Q: The target is 4-carboxymuconolactone decarboxylase from Methanocella: MKFENTLKGIFGKEPDDAVQELLKNIEDDYGEVPFILKAMSDRPNVLLPKIIYDDAVLRNPEHLDETTVELITIGVATALKCDHCLKMHLRVARRKGIPEEKVFETILLASALSNTAALAQAMRVFEADKEEHRDTEAFKDECPGCIVYENNHKNLNGNDKTD

The starting design is a 64-residue minibinder: GRLTIDELDDIARKLYDLGSRFAIALVLNRLYRKAKNDPARRRGIYRIARKYLPDEAEAVLNAR

Modelled complex:
């Protein structure tokens, strides 16, 4: 029923008037209108489909309850480092009475995954650099014709090679 | 209240004029799924889908 009310609010008006009414309704729900929706308000051919999609996914999902949607959104805003998104959805969470402990754990969860992603990315580059340069300084094998010593070969007190 | 089939036809026409086949498909699929126990409403929605999405109406309405 809420989704059909969104559709009714759109159709019976000129597209520009429909956009303004929908932006007002979003402001009532979120306490402000997100910048990007205002910035697109002169393009109803793109904005109205976006609002319909967002209503179906964010405001009126079929399977996720309101608390789950809000916690996911807070986690995504944290991981994306979007301060405005996070401030807006923290306000929504407070208005909906979502416990502070759940919000904080959601932030921790998103932060933990962001840390792991940064570490994994750095380690891929680090390991690639080691493989690309494994014959320099600290782990260099001797030139062809040099003896390679067994197990845990190390750079011995030999002459530096300029190869 | 619930949208009549005439209101839904008008919405689909307006979305078509805006150039959004995606939004038509989303709206009609969602309302079709909600009408699983209303064959007359499903027939009306199907007729609208055939009008605006003639090549993909069945796929759109039966999508999960």
């Amino acid at each position: 029923m809420k989704f059909e009310n969104t559709l009714k609010g759109i159709f019976g008006k000129e597209p520009d008037d429909a956009v303004q009414e929908l932006l007002k309704n979003i402001e009532d729900d979120y306490g402000e209108v997100p910048f990007i929706l205002k910035a697109m308000s002169d393009r109803p051919n793109v904005l109205l489909p976006k609002i319909i999609y967002d209503d179906a996914v964010l405001r009126n999902p079929e399977h996720l309850d309101e608390t789950t949607v809000e916690l996911i959104t807070i986690g995504v805003a944290t991981a994306l480092k979007c301060d405005h998104c996070l401030k807006m959805h923290l306000r929504v969470a407070r208005r909906k009475g979502i416990p502070e402990e759940k919000v904080f754990e959601t932030i921790l969860l998103a932060s933990a995954l962001s840390n792991t992603a940064a570490l994994a990315q750095a380690m891929r580059v680090f390991e690639a650099d080691k493989e690309e340069h494994r014959d320099t300084e600290a782990f260099k094998d001797e030139c062809p014709g040099c003896i390679v010593y067994e197990n845990n070969h190390k750079n011995l007190n030999g002459n530096d090679k300029t190869d | 209240g619930r949208l009549t089939i005439d209101e839904l036809d008008d919405i689909a026409r307006k979305l078509y004029d805006l150039g959004s086949r995606f939004a038509i498909a989303l709206v009609l699929n969602r309302l079709y799924r909600k009408a699983k126990n209303d064959p007359a409403r499903r027939r009306g929605i199907y007729r609208i889908a055939r009008k605006y999405l003639p090549d993909e109406a069945e796929a759109v309405l039966n999508a999960r």

How does it sit?

A: The structures and binding effects discussed here are all computed, not measured. The binder's first two helices cover a largely hydrophobic patch that includes target Phe3, Leu7, Phe11, Pro49, Ile52 and Tyr53. At the edges, binder Arg30 and Arg33 form salt bridges with target Glu62, and binder Arg41 pairs with target Glu4.

Q: What happens with lysine in place of Arg2, methionine in place of Leu15 and glutamine in place of Arg30?

A: Arg2 grazes target Met1, Glu4 and Lys8, and Leu15 rests on target Ile52. Besides its salt bridge, Arg30 lies against target Phe3, Ala56 and Asn60 and hydrogen-bonds to the backbone of the latter two. The design ranks lower, with no reliable binding position. Losing arginine's charge and reach may matter, but the substitutions cannot be separated.

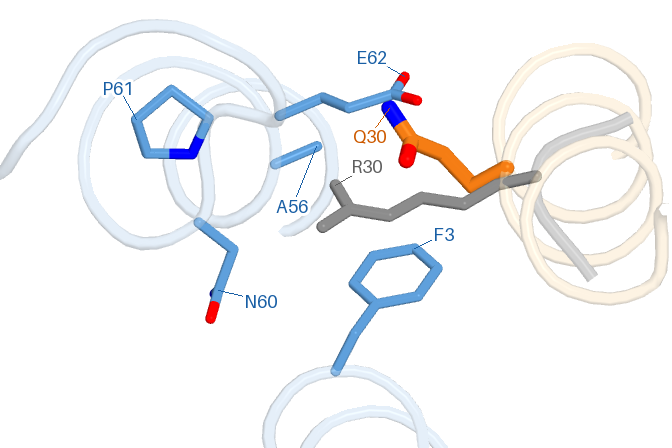
Glutamine in place of Arg30 near target Phe3, Ala56, Asn60 and Glu62, with the old side chain gray, the new one orange and target residues blue. The close-ups each come from a single predicted structure, whose polar contacts are dashed; only those that persist from model to model count as bonds in the text.

Q: What about arginine in place of Leu3?

A: Leu3, in the binder's opening loop, nestles against target Glu4, Leu7 and Lys8, with a backbone hydrogen bond to Glu4. Predicted binding is reduced, and the placement becomes uncertain. A charged side chain probably covers target Leu7 less well than leucine.

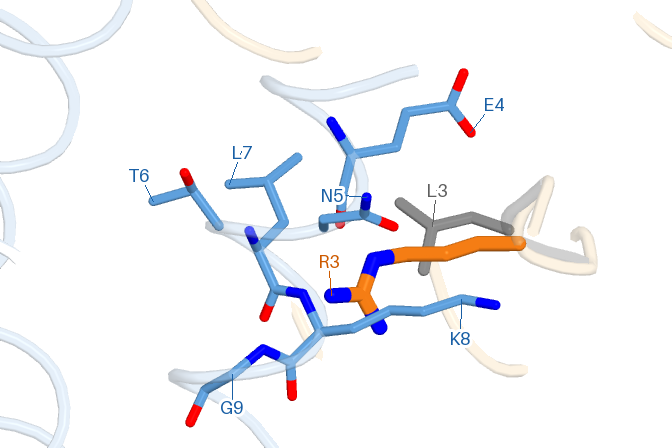
Arginine in place of Leu3, overlaid on the earlier pose, beside target Glu4, Leu7 and Lys8.

Q: And arginine in place of Lys14?

A: Lys14, on the first helix, leans on target Phe11. Predicted affinity increases greatly, and this becomes the working design. Arg14 lies along target Ile10, Gly12 and Lys13 and hydrogen-bonds to the Lys13 backbone, while binder Val27 gains contact with target Ile52. The charge is unchanged, so arginine's broad hydrogen-bonding tip likely makes the difference.

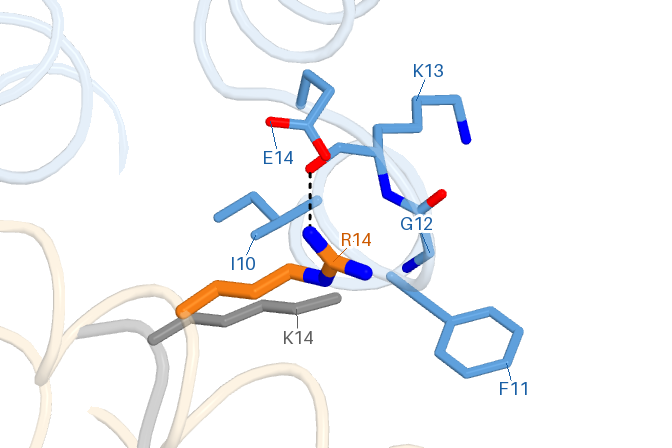
Arginine in place of Lys14, with target Ile10 through Glu14.

Q: How does aspartate in place of Glu7 fare?

A: In the working design, Glu7 on the first helix touches target Phe11. The substitution is predicted to be strongly deleterious, leaving no dependable model of the complex. Aspartate is one carbon shorter, so it may fall short of the ring, and it is also less suited to a helix.

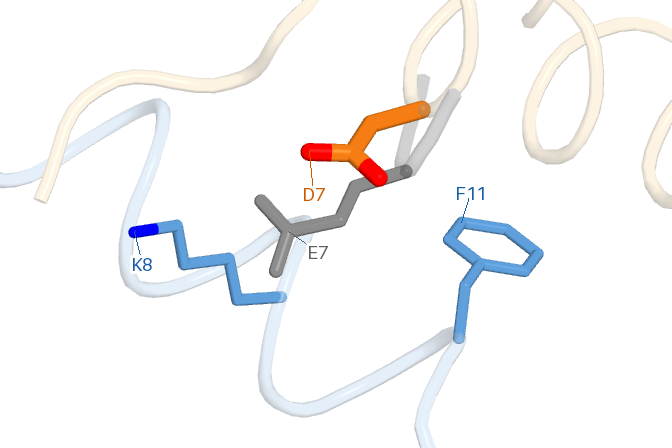
Aspartate in place of Glu7, near target Lys8 and Phe11.

Q: Suppose asparagine goes in place of Arg14?

A: Arg14 runs along target Ile10, Gly12 and Lys13, bonding to the Lys13 backbone. This design comes out far behind in the prediction. Asn14 only brushes target Ile10 and Lys13, and binder Val27 loses target Ile52. Asparagine can donate hydrogen bonds but appears too short to deliver one here.

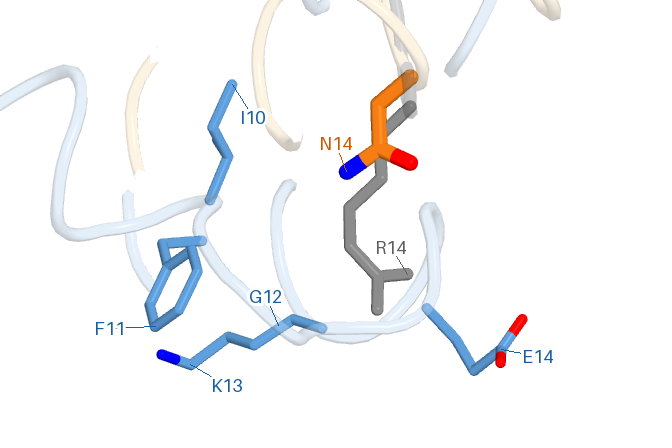
Asparagine in place of Arg14, with target Ile10 through Glu14.

Q: What does aspartate in place of Glu58 do?

A: Glu58 sits on the fourth helix, without lasting target contact. The substitution is predicted to be neutral and is not kept. Asp58 also stays clear of the target, which probably explains why shortening is tolerated.

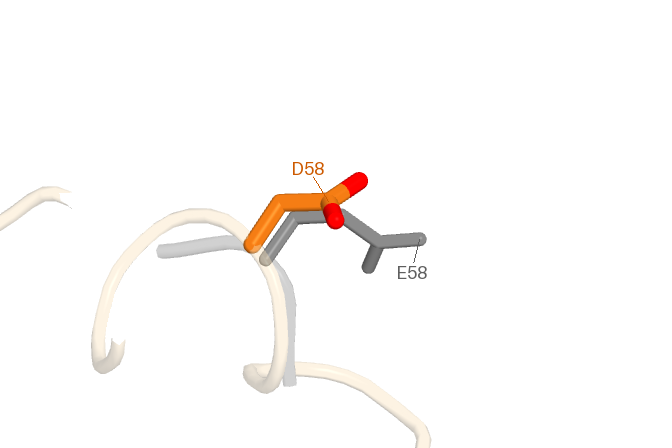
Aspartate in place of Glu58, with no target residue close enough to draw.

Q: And alanine in place of Ser20?

A: Ser20, in the loop between the first two helices, meets target Pro49. Predicted binding is essentially unchanged, so the working design stands. Alanine keeps that contact, though binder Leu18 loses target Leu48. The serine hydroxyl seems dispensable.

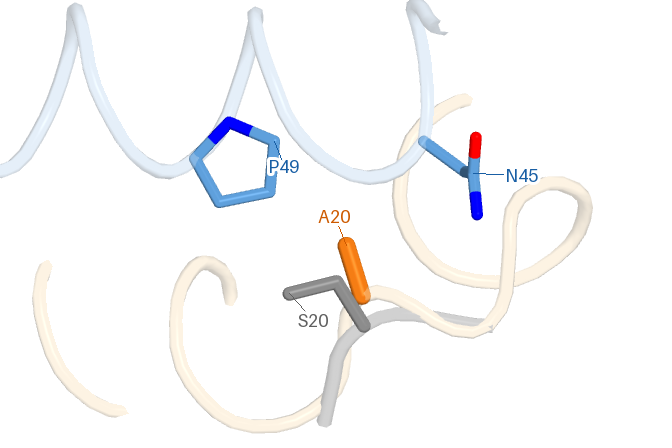
Alanine in place of Ser20, near target Asn45 and Pro49.

Q: What follows from methionine in place of Asp10?

A: Asp10, on the first helix, touches target Phe11 and hydrogen-bonds to the backbone of target Gly12. Predicted affinity decreases sharply, and the binder has no well-defined position. Methionine is a poor hydrogen-bond partner, and extra hydrophobic surface apparently cannot replace that polar link.

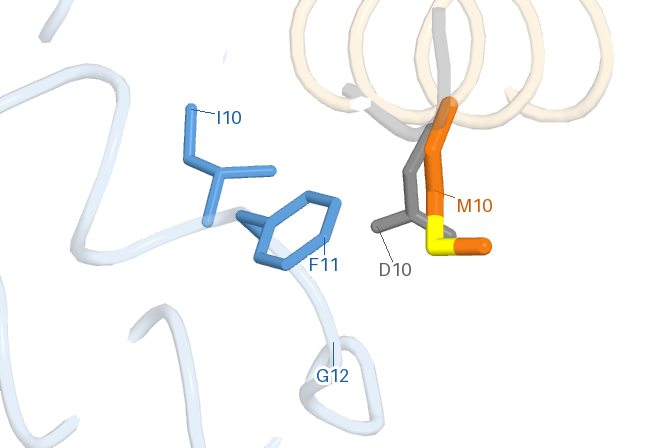
Methionine in place of Asp10, beside target Ile10, Phe11 and Gly12.

Q: How about tyrosine in place of Leu18, alanine in place of Leu31 and asparagine in place of Arg33?

A: Leu18 contacts target Pro15, Asn45 and Leu48. On the second helix, Leu31 touches target Glu4 and Arg33 pairs with target Glu62. The combination ranks much lower. Tyr18 loses Pro15, Ala31 has no steady partner, and Asn33 merely skims Glu62. Binder Arg14 and Leu15 gain contact with target Phe11, but binder Glu7 and Asp10 lose it, and Asp10's bond to target Gly12 disappears. The first helix may have shifted, though no single substitution can be blamed.

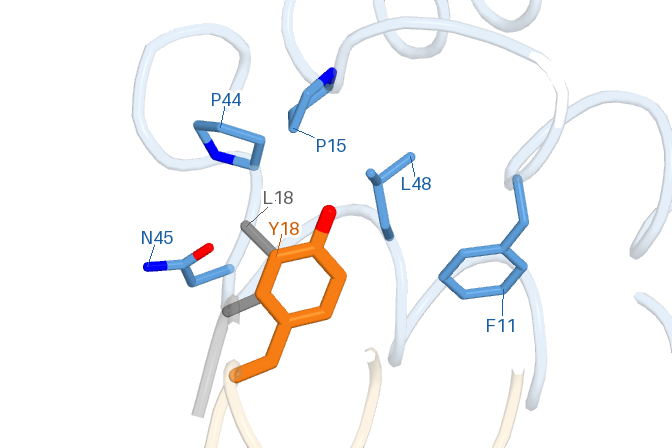
Tyrosine in place of Leu18, among target Phe11, Pro15, Asn45 and Leu48.

Q: What about valine in place of Ile11?

A: Ile11, on the first helix, sits against target Leu7, Ile10 and Phe11. The design ranks about level and is not carried forward. Valine reaches the same residues, suggesting that a slightly smaller branched hydrophobic side chain suffices.

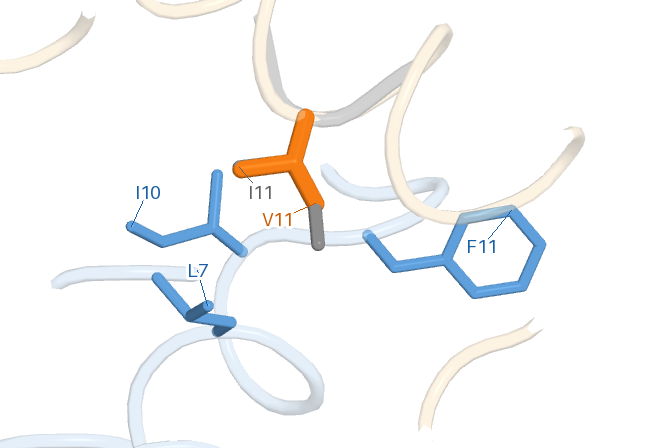
Valine in place of Ile11, against target Leu7, Ile10 and Phe11.

Q: And aspartate in place of Leu3?

A: Leu3 still lies against target Glu4, Leu7 and Lys8. Predicted binding is greatly reduced, and no trustworthy arrangement emerges. Aspartate removes hydrophobic surface and may repel target Glu4. Since arginine also ranks lower here, the position seems to favor nonpolar contact over either charge.

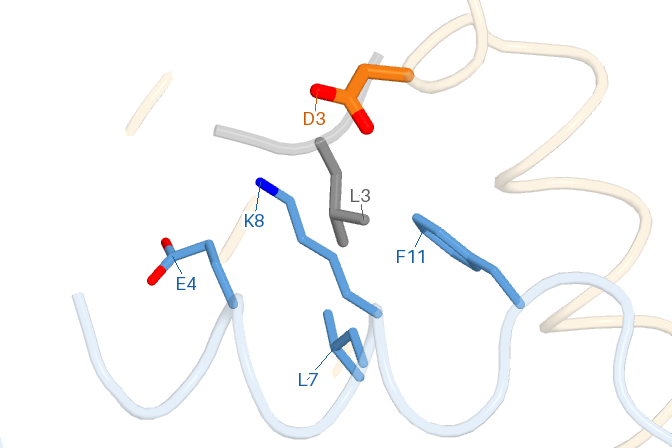
Aspartate in place of Leu3, near target Glu4, Leu7, Lys8 and Phe11.

Q: What happens with methionine in place of Arg30?

A: In the working design, Arg30 on the second helix touches target Phe3, pairs with target Glu62 and bonds to the backbone of target Ala56 and Asn60. The prediction puts methionine far behind. Met30 contacts Phe3 and Ala56 but makes none of the polar links, and binder Leu26 trades target Phe3 for Ile52. Hydrophobic contact alone seems insufficient.

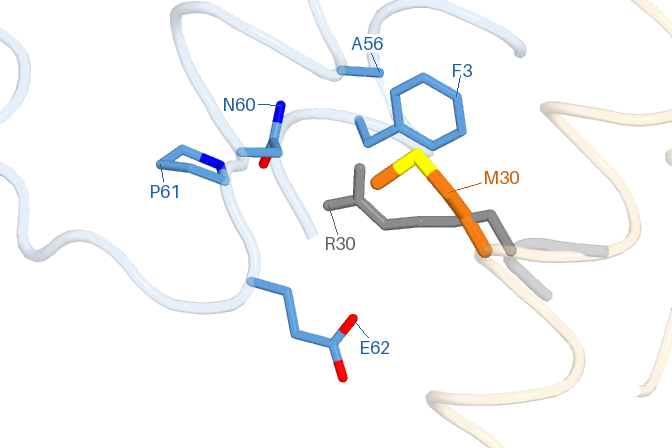
Methionine in place of Arg30, near target Phe3, Ala56, Asn60 and Glu62.

Q: And serine in place of Arg30?

A: The same contacts with target Phe3, Ala56, Asn60 and Glu62 are involved. Predicted affinity decreases steeply, and the binding position is unresolved. Serine is polar but probably cannot span the gap. Taken with methionine, this suggests the site needs both length and hydrogen-bond donors.

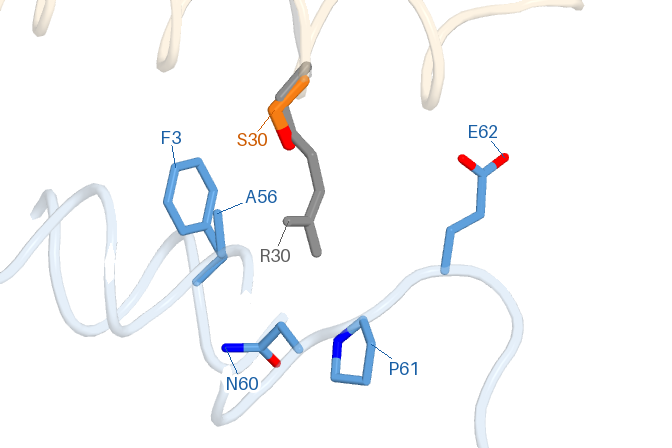
Serine in place of Arg30, near target Phe3, Ala56, Asn60 and Glu62.

Q: What about tryptophan in place of Asp10, glutamate in place of Arg14 and glutamine in place of Leu18?

A: Asp10 and Arg14 bond to the backbone of target Gly12 and Lys13 respectively, while Leu18 contacts target Pro15, Asn45 and Leu48. The set is predicted to be highly deleterious and yields no credible placement. Losing the backbone bonds would fit the earlier single substitutions at binder positions 10 and 14, but each one's share is unknown.

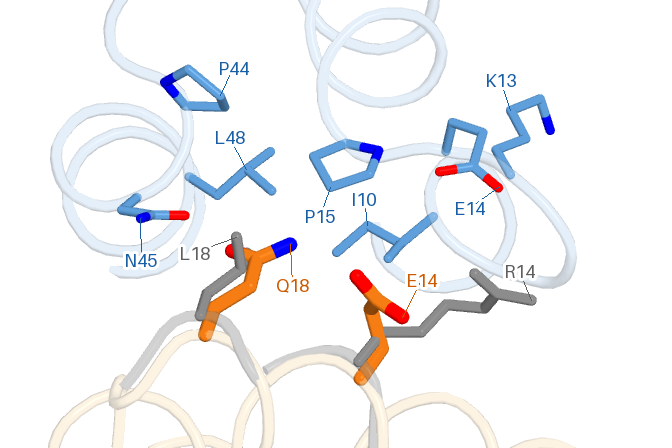
Glutamine in place of Leu18 and glutamate in place of Arg14, near target Ile10, Lys13, Pro15, Asn45 and Leu48.

Q: How does the design fare with alanine in place of Ser20, serine in place of Phe22 and arginine in place of Lys36?

A: Ser20 meets target Pro49, Phe22 on the second helix rests on target Tyr53, and Lys36 lies in a loop without steady target contact. Predicted binding is improved, and all three enter the working design. Ala20 only grazes Pro49, neither Ser22 nor Arg36 holds a target contact, and binder Leu18 loses target Leu48. The contacts do not explain the gain. Alanine alone is predicted to be neutral, so the other substitutions or the combination may be responsible.

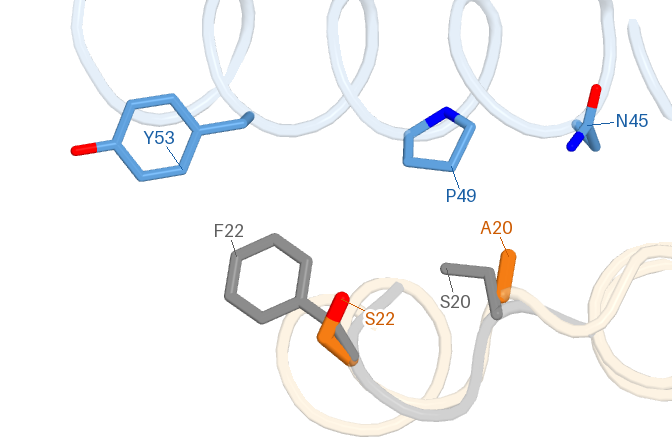
Alanine in place of Ser20 and serine in place of Phe22, near target Asn45, Pro49 and Tyr53.

Q: And glutamate in place of Arg43, aspartate in place of Glu58 and proline in place of Ala59?

A: Arg43 on the third helix and the other two on the fourth have no persistent target contacts. Predicted affinity stays about the same, and the working design is retained. The new residues also stay off the target. Binder Arg30 loses its salt bridge with target Glu62 but regains a bond to the backbone of target Ala56, which may compensate.

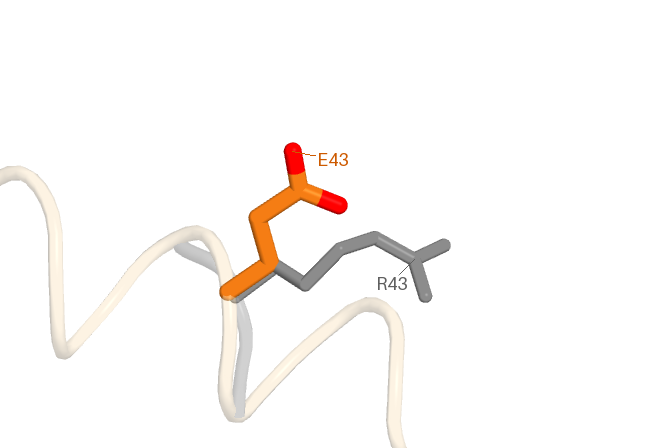
Glutamate in place of Arg43, with no target residue close enough to draw.

Q: Which design ranks highest overall?

A: It has arginine in place of Lys14, alanine in place of Ser20, serine in place of Phe22 and arginine in place of Lys36. It comes out far ahead of the start in the prediction, with a confidently modelled interface.

Its sequence is: GRLTIDELDDIARRLYDLGARSAIALVLNRLYRKARNDPARRRGIYRIARKYLPDEAEAVLNAR

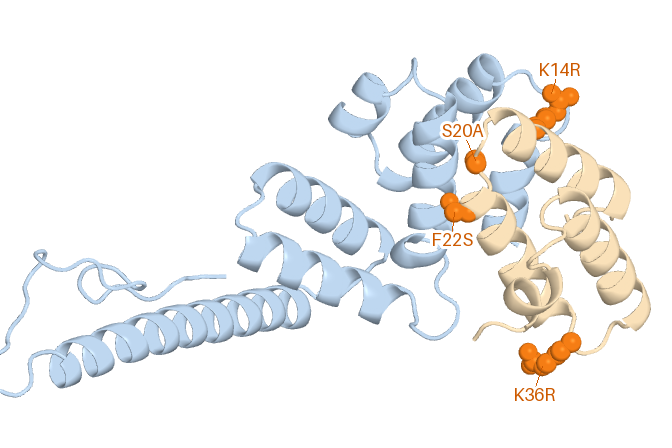
The final complex, with the target pale blue, the binder pale orange and side chains that differ from the start as orange spheres.

Q: What does this target want from a binder?

A: The predictions favor a hydrophobic center edged by polar side chains that reach the target's backbone. On the binder, that means leucine at position 3 and isoleucine or valine at 11, both against target Leu7. Binder Leu15, Ala23, Leu26 and Val27 cover target Phe3, Pro49, Ile52 and Tyr53, though none is tested alone.

Around target Phe11, Gly12 and Lys13, they favor binder Glu7, Asp10 and Arg14, the last being the clearest single gain. On the other side, they favor binder Arg30, reaching the backbone of target Asn60 and joining binder Arg33 at target Glu62.

They disfavor charge at binder position 3, shorter side chains at 7, 14 or 30, and hydrophobic replacements for Asp10 or Arg30. Either small residue tried at 20 is tolerated, an aromatic ring at 22 appears unnecessary, and the substitutions away from the interface at 43, 58 and 59 make little predicted difference.